Tuning an antibody against a TfoX/Sxy family protein

The target is a bacterial protein of the TfoX/Sxy family, or possibly one domain of it. The binder is an antibody Fv, and numbering runs sequentially along each chain rather than following an antibody scheme.

Target sequence: MGDAGARYSDEVGVFADELLDTFAPLGEVTWKKMFGGAGVFVDGSMFGLIDTEAKLHLKADDSNREQFETAGGVKHGRMPYYSVPSEVLEDDDKLLSWAKTSAEIATG

Starting design: VH: EVQLVESGGGLVQPGGSLRLSCATSGFTFSKSWMSWVRQAPGKGLVWIGEVNPNGSSTNYTPSLKDQFTISRDNAKNTLYLQMNSLRAEDTAVYYCTRMPYDFSSPGDDSRDYWGQGTLVTVSS VL: DIQMTQSPSSLSASVGDRVTITCRASQDIAIFLNWYQQKPGKAPKLLIYYADSLESGVPSRFSGSGSGTDFTFTISSLQPEDIATYYCQQLWDIPYTFGQGTKLEIK

Predicted complex (target, then binder):
Amino acid sequence: MGDAGARYSDEVGVFADELLDTFAPLGEVTWKKMFGGAGVFVDGSMFGLIDTEAKLHLKADDSNREQFETAGGVKHGRMPYYSVPSEVLEDDDKLLSWAKTSAEIATG
Amino acid sequence: EVQLVESGGGLVQPGGSLRLSCATSGFTFSKSWMSWVRQAPGKGLVWIGEVNPNGSSTNYTPSLKDQFTISRDNAKNTLYLQMNSLRAEDTAVYYCTRMPYDFSSPGDDSRDYWGQGTLVTVSS
Amino acid sequence: DIQMTQSPSSLSASVGDRVTITCRASQDIAIFLNWYQQKPGKAPKLLIYYADSLESGVPSRFSGSGSGTDFTFTISSLQPEDIATYYCQQLWDIPYTFGQGTKLEIK
């Protein structure tokens, strides 16, 4: 249960809570603290991650990888998650559109 | 180039204590979650516990919590396992590990690393 | 604690065979499951991470699939050097438990 005491005062937790609101149209969106960062889930499937510097990454495959790379997104190590550029983060409609594709990849 | 070298194993009597060390090089130790895993002879792998990068937080398999203490010294790139009140069932190879998928390393290094292990034998 | 149950506990197969090992979690762990290979006298080696992603340098005959509670590890064409014990490990919640292992032998 997402109790008020479970919300975090740190930068990662604050950002994760904001993302839950932005991504609500995608389905049941939750997050879980993992290894100092957070995993972001829709209907139990991980479609995003937040690193320890509070930078959002979204899941990519061949269908959307170029979109990230063209906009300057960088793969998070070996994981199929790419950083989201600031211009996308600042535009909720664009961010939701990119996240919808990542959610479809994660749930397919 | 990455090295994790465990030391401090050996023969100890029941009820005794040992401190294991794991010297590391070739990766950013101070930004890594580090773990200990053990394996009794002929048996499976058992996760003992972990410590976060700055050493402020530890987690343990509950049945081992009162017996084992994990710590680290980032200045020496060294992980430690303090083992107390040892019993025969604690006889095992003890592995130092860096867990994969460490979100604290946003760059290019999120793979696992394992040492070759150090044997602890608890016997009279 | 999340219990991880591997099947089978041991397996004998011929070179060239398709080998399948399963791992079942006692609760939903999403995709947070790794597969390891351990050869006698050696440390474990990661093969598959996050259920289906192949670790760098691992031959393509190895693969993984699944999510939730049921996971499968496959060797598409068994090679002599694949003799080992295989373990799954969940990374969803502490303690990060391993399966009991599957010992693979060549006939």

The site spans strands and loops. The target presents nonpolar M34, F35, F41, M46, L49 and M79, small G37, A38 and G39, a polar stretch from D51 to E53, and positively charged K32 and R78. At the start, heavy-chain W33 meets F35, heavy-chain F103 lies among M34, F35, G37, A38, L49 and M79, and light-chain D93 and E55 pair with K32 and R78 respectively.

However plausible they look, all structures and binding effects here are computed, not measured. Each variant is built on the current lead, initially the starting design, and compared with it.

Is binding enhanced by heavy-chain Y101M with light-chain L91I? Prediction: No, it is essentially unaltered, and neither change is kept. In CDR-H3, Y101 rests against the target's M79, whereas methionine lies along R78. In CDR-L3, L91 only grazes the target's M34 and F35, while isoleucine settles against F35. Heavy-chain S104 also gains a backbone hydrogen bond to the target's H76, but the trades bring no clear net benefit.

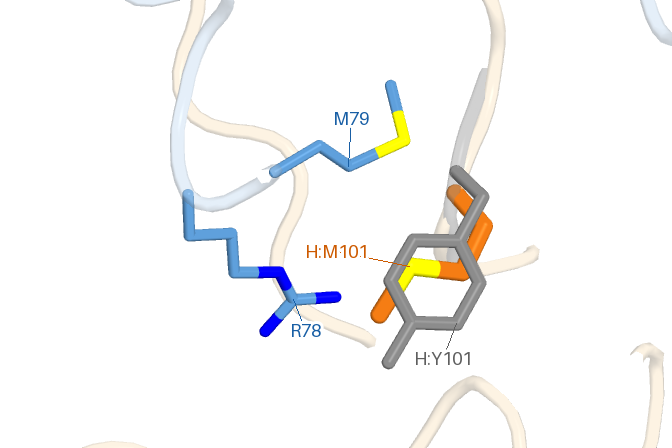
Heavy-chain Y101M beside target R78 and M79, with the old side chain gray, the new one orange and target residues blue. These views use one predicted model apiece and draw its polar contacts as dashes; the text counts only contacts that most of the models share.

How does the variant with heavy-chain F103G, P106D and S110E compare with the current lead? Prediction: It falls short. All are CDR-H3 positions. F103 supplies broad nonpolar contact, while P106 and S110 merely brush the target around G77. The variant has no dependable modelled placement. Losing the ring is a likely cause, though the added negative charges may contribute.

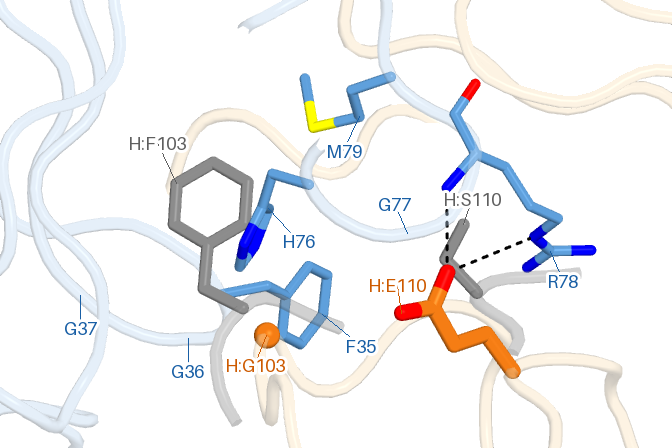
Heavy-chain F103G and S110E near target F35, G37, H76 and R78.

Should we expect heavy-chain S105P with light-chain L91I to leave binding intact, or change it? Prediction: Change it, greatly for the better, and this becomes the current lead. S105 scarcely reaches the target's H76, whereas proline fits against D51 and E53. Light-chain I91 again meets F35, and heavy-chain S104 again bonds to H76. Proline restricts the backbone and may hold CDR-H3 in a suitable shape. Since L91I also appeared in a neutral variant, proline is the likelier contributor, but it is not tested alone.

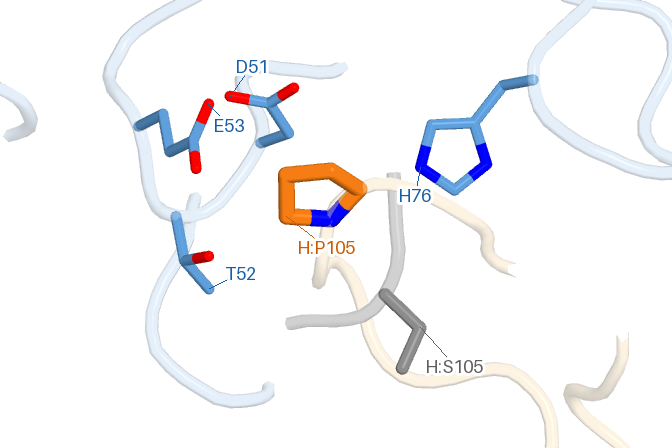
Heavy-chain S105P with target D51, T52, E53 and H76.

Does heavy-chain P53R enhance binding? Prediction: No, it is sharply diminished. This CDR-H2 proline has no lasting contact with the target. Arginine reaches a hydrogen bond with the target's T52, but heavy-chain D102 and light-chain F32 lose contact with F35. The new bond apparently cannot make up for that disturbance, or for the loss of a proline that may shape its loop.

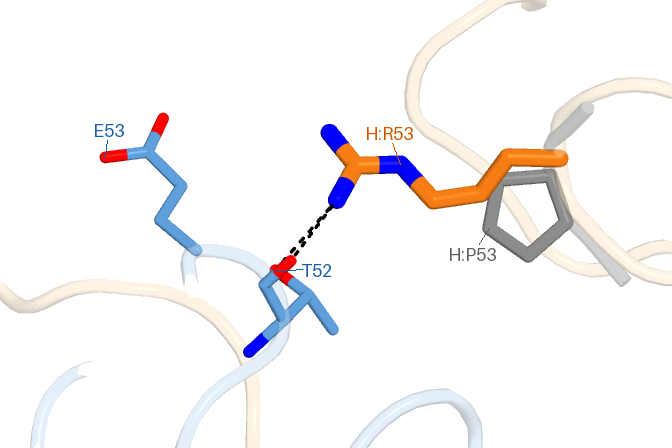
Heavy-chain P53R near target T52 and E53, with the old binder overlaid on the new pose.

How do heavy-chain S104A and P105F with light-chain I91V compare with the current lead? Prediction: They fall far short. Position 104 loses its backbone hydrogen bond to the target's H76, and F105 only skims T52, giving up proline's fit against D51 and E53. V91 still touches F35, but the antibody shifts and heavy-chain W33, M99 and D102 no longer nestle against that ring. A reshaped CDR-H3 could explain this, though no single change can be blamed.

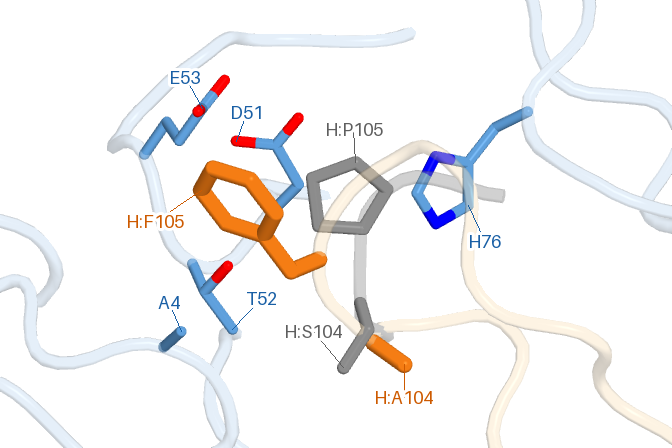
Heavy-chain S104A and P105F near target D51, T52, E53 and H76.

Will heavy-chain S57R and F103R with light-chain Y49F leave binding intact, or change it? Prediction: Change it, much for the worse. S57 in CDR-H2 has no regular target contact, and framework residue Y49 lies against the target's R78. The variant cannot be placed reliably, so its contacts are unknown. Putting a charge into the largely nonpolar hollow occupied by F103 is a plausible cause, but it is not isolated.

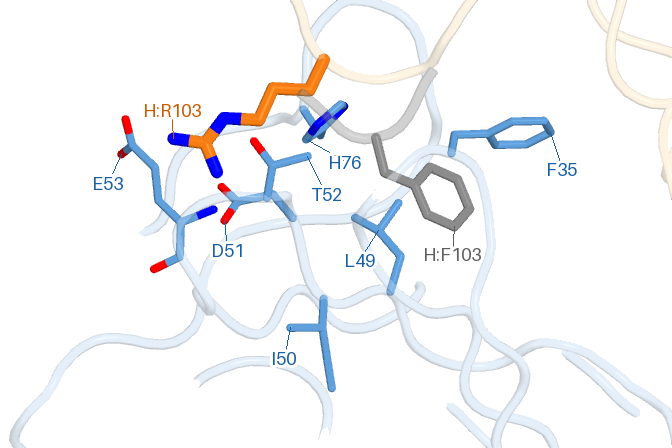
Heavy-chain F103R near target F35, L49 and T52, with the variant overlaid on the earlier design's pose.

Is binding enhanced by heavy-chain D102V and F103L with light-chain S56W? Prediction: No, it is greatly diminished. In the current lead, D102 touches the target's F35, F103 fills the adjoining hollow, and S56 in CDR-L2 lies at the fringe of R78. Again no trustworthy placement emerges. All the new side chains are hydrophobic, so oiliness alone does not seem to be enough.

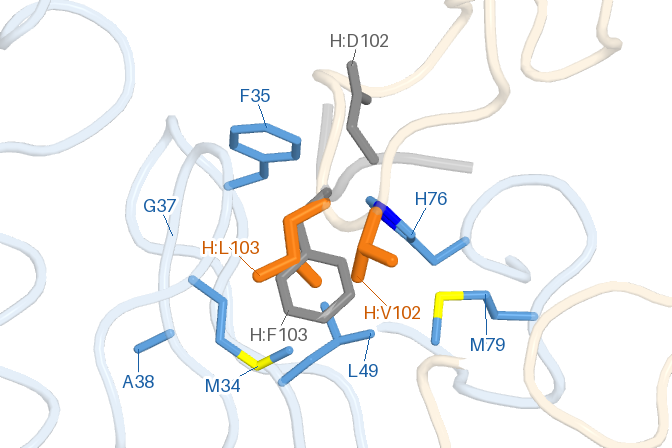
Heavy-chain F103L and D102V near target M34, F35, L49 and M79.

How does light-chain A30D compare with the current lead? Prediction: It falls well below it. The CDR-L1 alanine makes no steady contact, while aspartate forms a salt bridge with the target's K59 and a hydrogen bond with Y81. Meanwhile heavy-chain W33, M99 and D102 lose their close fit to F35, although Y101 gains one. The attractive pairing at the edge may pull the center of the interface out of its better arrangement.

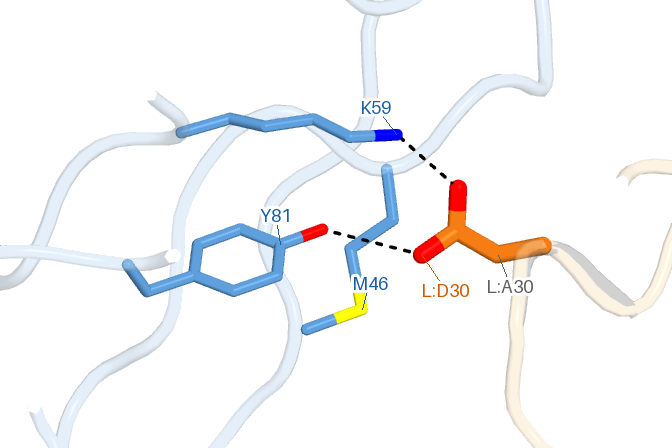
Light-chain A30D with target M46, K59 and Y81, with the old binder overlaid on the new pose.

Should heavy-chain D102Q with light-chain I31H and S53F leave binding intact, or change it? Prediction: Change it, for the better, and all are carried into the current lead. Position 102 exchanges contact with the target's F35 for a backbone hydrogen bond to H76. In CDR-L2, position 53 previously had no steady partner, and its new ring rests on the target's P80. Position 31 has no steady contact before or after. Heavy-chain F103 now also reaches G39. Removing a charge near nonpolar surface and covering P80 could both help, but their shares are unknown.

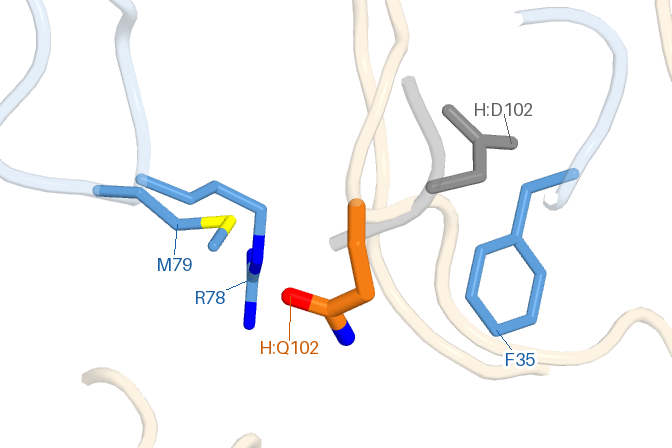
Heavy-chain D102Q near target F35, R78 and M79.

Is binding enhanced by light-chain Y49D? Prediction: No, it is diminished. Tyrosine lies against the target's R78 and hydrogen bonds to its backbone. Aspartate substitutes a salt bridge, and light-chain F53 loses P80. With light-chain E55 already pairing with R78, another acid probably offers less than the ring did.

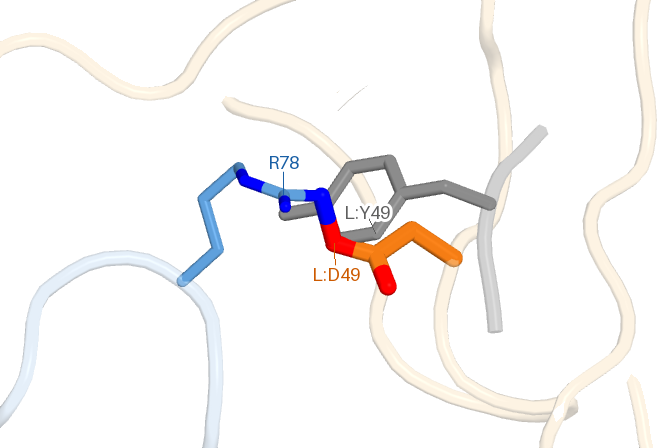
Light-chain Y49D beside target R78.

How does light-chain I91Y compare with the current lead? Prediction: It outperforms the current lead and replaces it. Both side chains touch the target's F35, but tyrosine offers a broader, aromatic surface, which may suit that ring better. Elsewhere, heavy-chain P106 gains contact with the target's V74, while light-chain F32 loses M46.

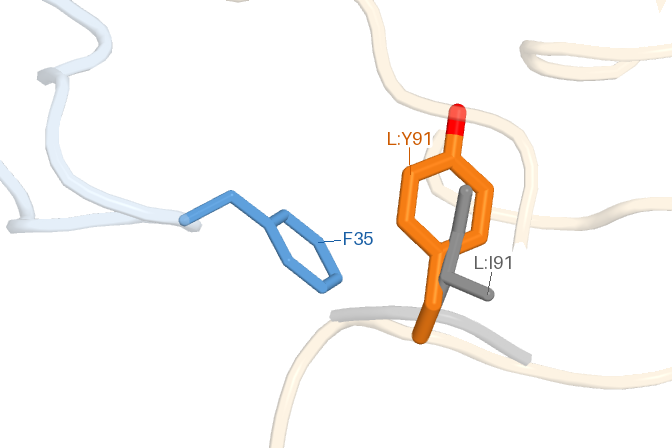
Light-chain I91Y beside target F35.

Should we expect heavy-chain S110T to leave binding intact, or change it? Prediction: Change it, for the worse. Serine and threonine both hydrogen bond to the target's R78, so the contacts do not explain the drop. The extra methyl group might constrain CDR-H3 unfavorably.

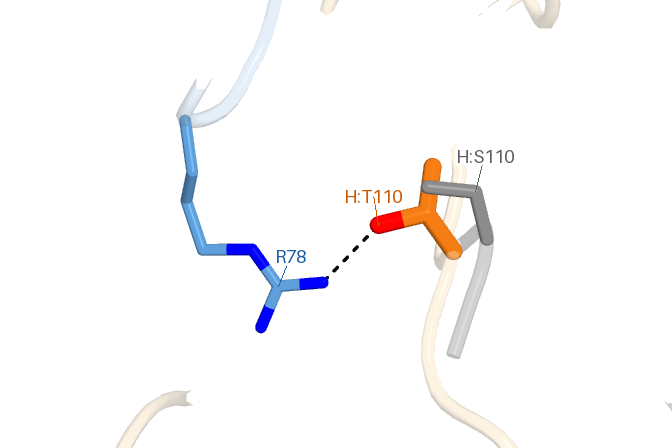
Heavy-chain S110T beside target R78.

Do heavy-chain F103G and P106E enhance binding? Prediction: No, it is severely diminished. F103 covers the target's M34, G37, A38, G39 and L49, and P106 now sits against H57, V74 and H76. The variant finds no convincing position. It probably suffers from both an emptied hollow and a looser loop, though the effects cannot be separated.

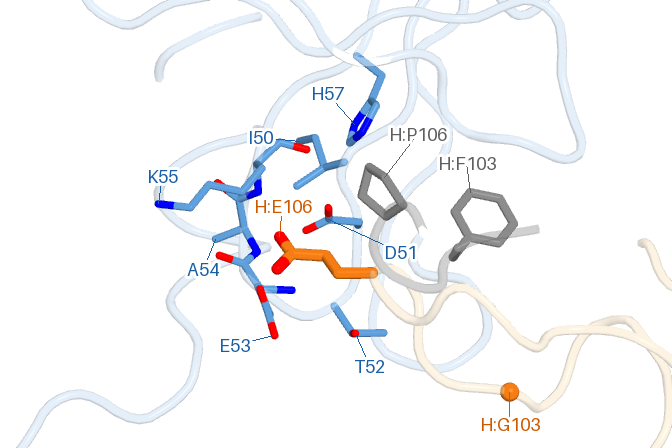
Heavy-chain F103G and P106E near target D51, T52, E53 and H57, with the variant overlaid on the earlier design's pose.

How does light-chain Y49E compare with the current lead? Prediction: It falls far short. Glutamate hardly reaches the target's R78, losing tyrosine's close fit and its hydrogen bond to the backbone, although light-chain F53 comes into contact with R78. Together with Y49D, this suggests that opposite charge is a poor substitute for tyrosine here.

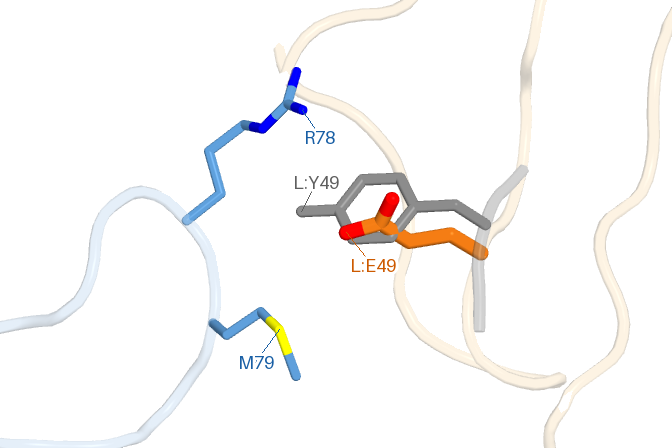
Light-chain Y49E near target R78 and M79.

Will heavy-chain F103L alone leave binding intact, or change it? Prediction: Change it, greatly for the worse. Leucine keeps the backbone hydrogen bond with the target's T52 and still touches M34, G37, A38 and L49. It misses G39, however, and heavy-chain Q102 loses M79. This isolated change suggests that the hollow favors a large, flat ring, which can lie close against the backbone exposed by glycine and alanine.

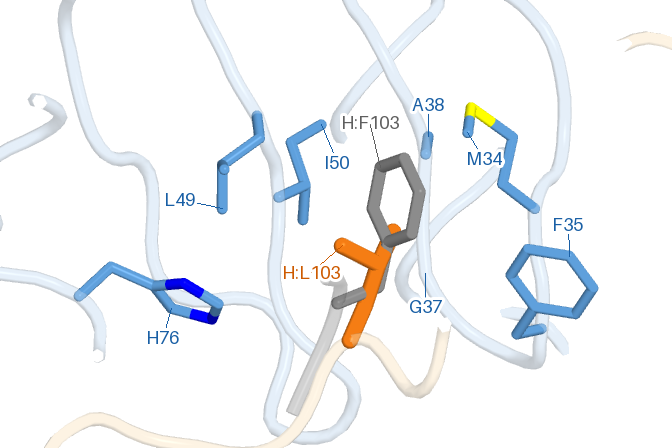
Heavy-chain F103L among target M34, F35, G37, A38 and L49.

Is binding enhanced by heavy-chain F103I with light-chain Y49W and E55D? Prediction: No, it is much diminished. Isoleucine loses both the target's G39 and the backbone bond with T52. W49 covers R78 and M79 but lacks tyrosine's hydrogen bond, while D55 keeps the salt bridge with R78. The antibody shifts, and heavy-chain W33 loses its bond to the F35 backbone. The result fits a preference for phenylalanine at 103, though the other changes may share the cost.

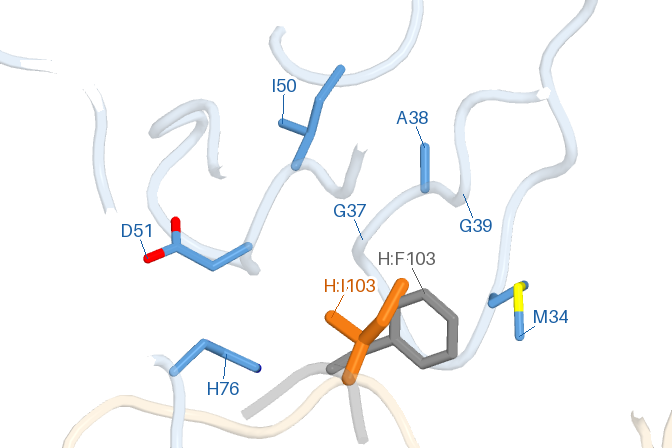
Heavy-chain F103I among target M34, G37, A38 and G39.

The best design overall is the lead obtained with light-chain I91Y. Relative to the start, it carries heavy-chain D102Q and S105P and light-chain I31H, S53F and L91Y. Its interface is modelled with confidence, and it is predicted to bind far better than the starting design.

Final design: VH: EVQLVESGGGLVQPGGSLRLSCATSGFTFSKSWMSWVRQAPGKGLVWIGEVNPNGSSTNYTPSLKDQFTISRDNAKNTLYLQMNSLRAEDTAVYYCTRMPYQFSPPGDDSRDYWGQGTLVTVSS VL: DIQMTQSPSSLSASVGDRVTITCRASQDIAHFLNWYQQKPGKAPKLLIYYADFLESGVPSRFSGSGSGTDFTFTISSLQPEDIATYYCQQYWDIPYTFGQGTKLEIK

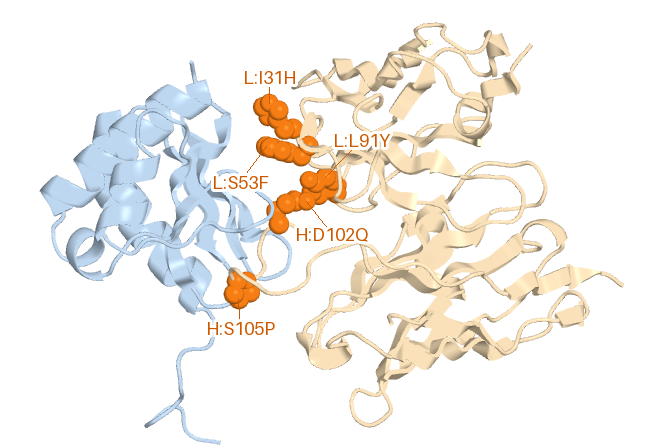
The final complex, with the target pale blue, the binder pale orange and side chains that differ from the start as orange spheres.

Against this target, the predictions favor phenylalanine at heavy-chain 103, filling the hollow formed by M34, G37 to G39 and L49. They favor aromatic company for the target's F35, supplied by heavy-chain W33 and Y101 and light-chain Y91 and Y96. At the target's R78, they prefer light-chain Y49 and heavy-chain S110, alongside the salt bridge from light-chain E55. Light-chain W92 and D93 engage the target's K32, though neither is varied.

With less certainty, because these positions change only in groups, the predictions favor prolines at heavy-chain 105 and 106, neutral glutamine at heavy-chain 102, and a ring at light-chain 53 over the target's M79 and P80. They argue against smaller or charged replacements for heavy-chain F103, acids in place of light-chain Y49, and new polar contacts at the rim that disturb the fit around F35.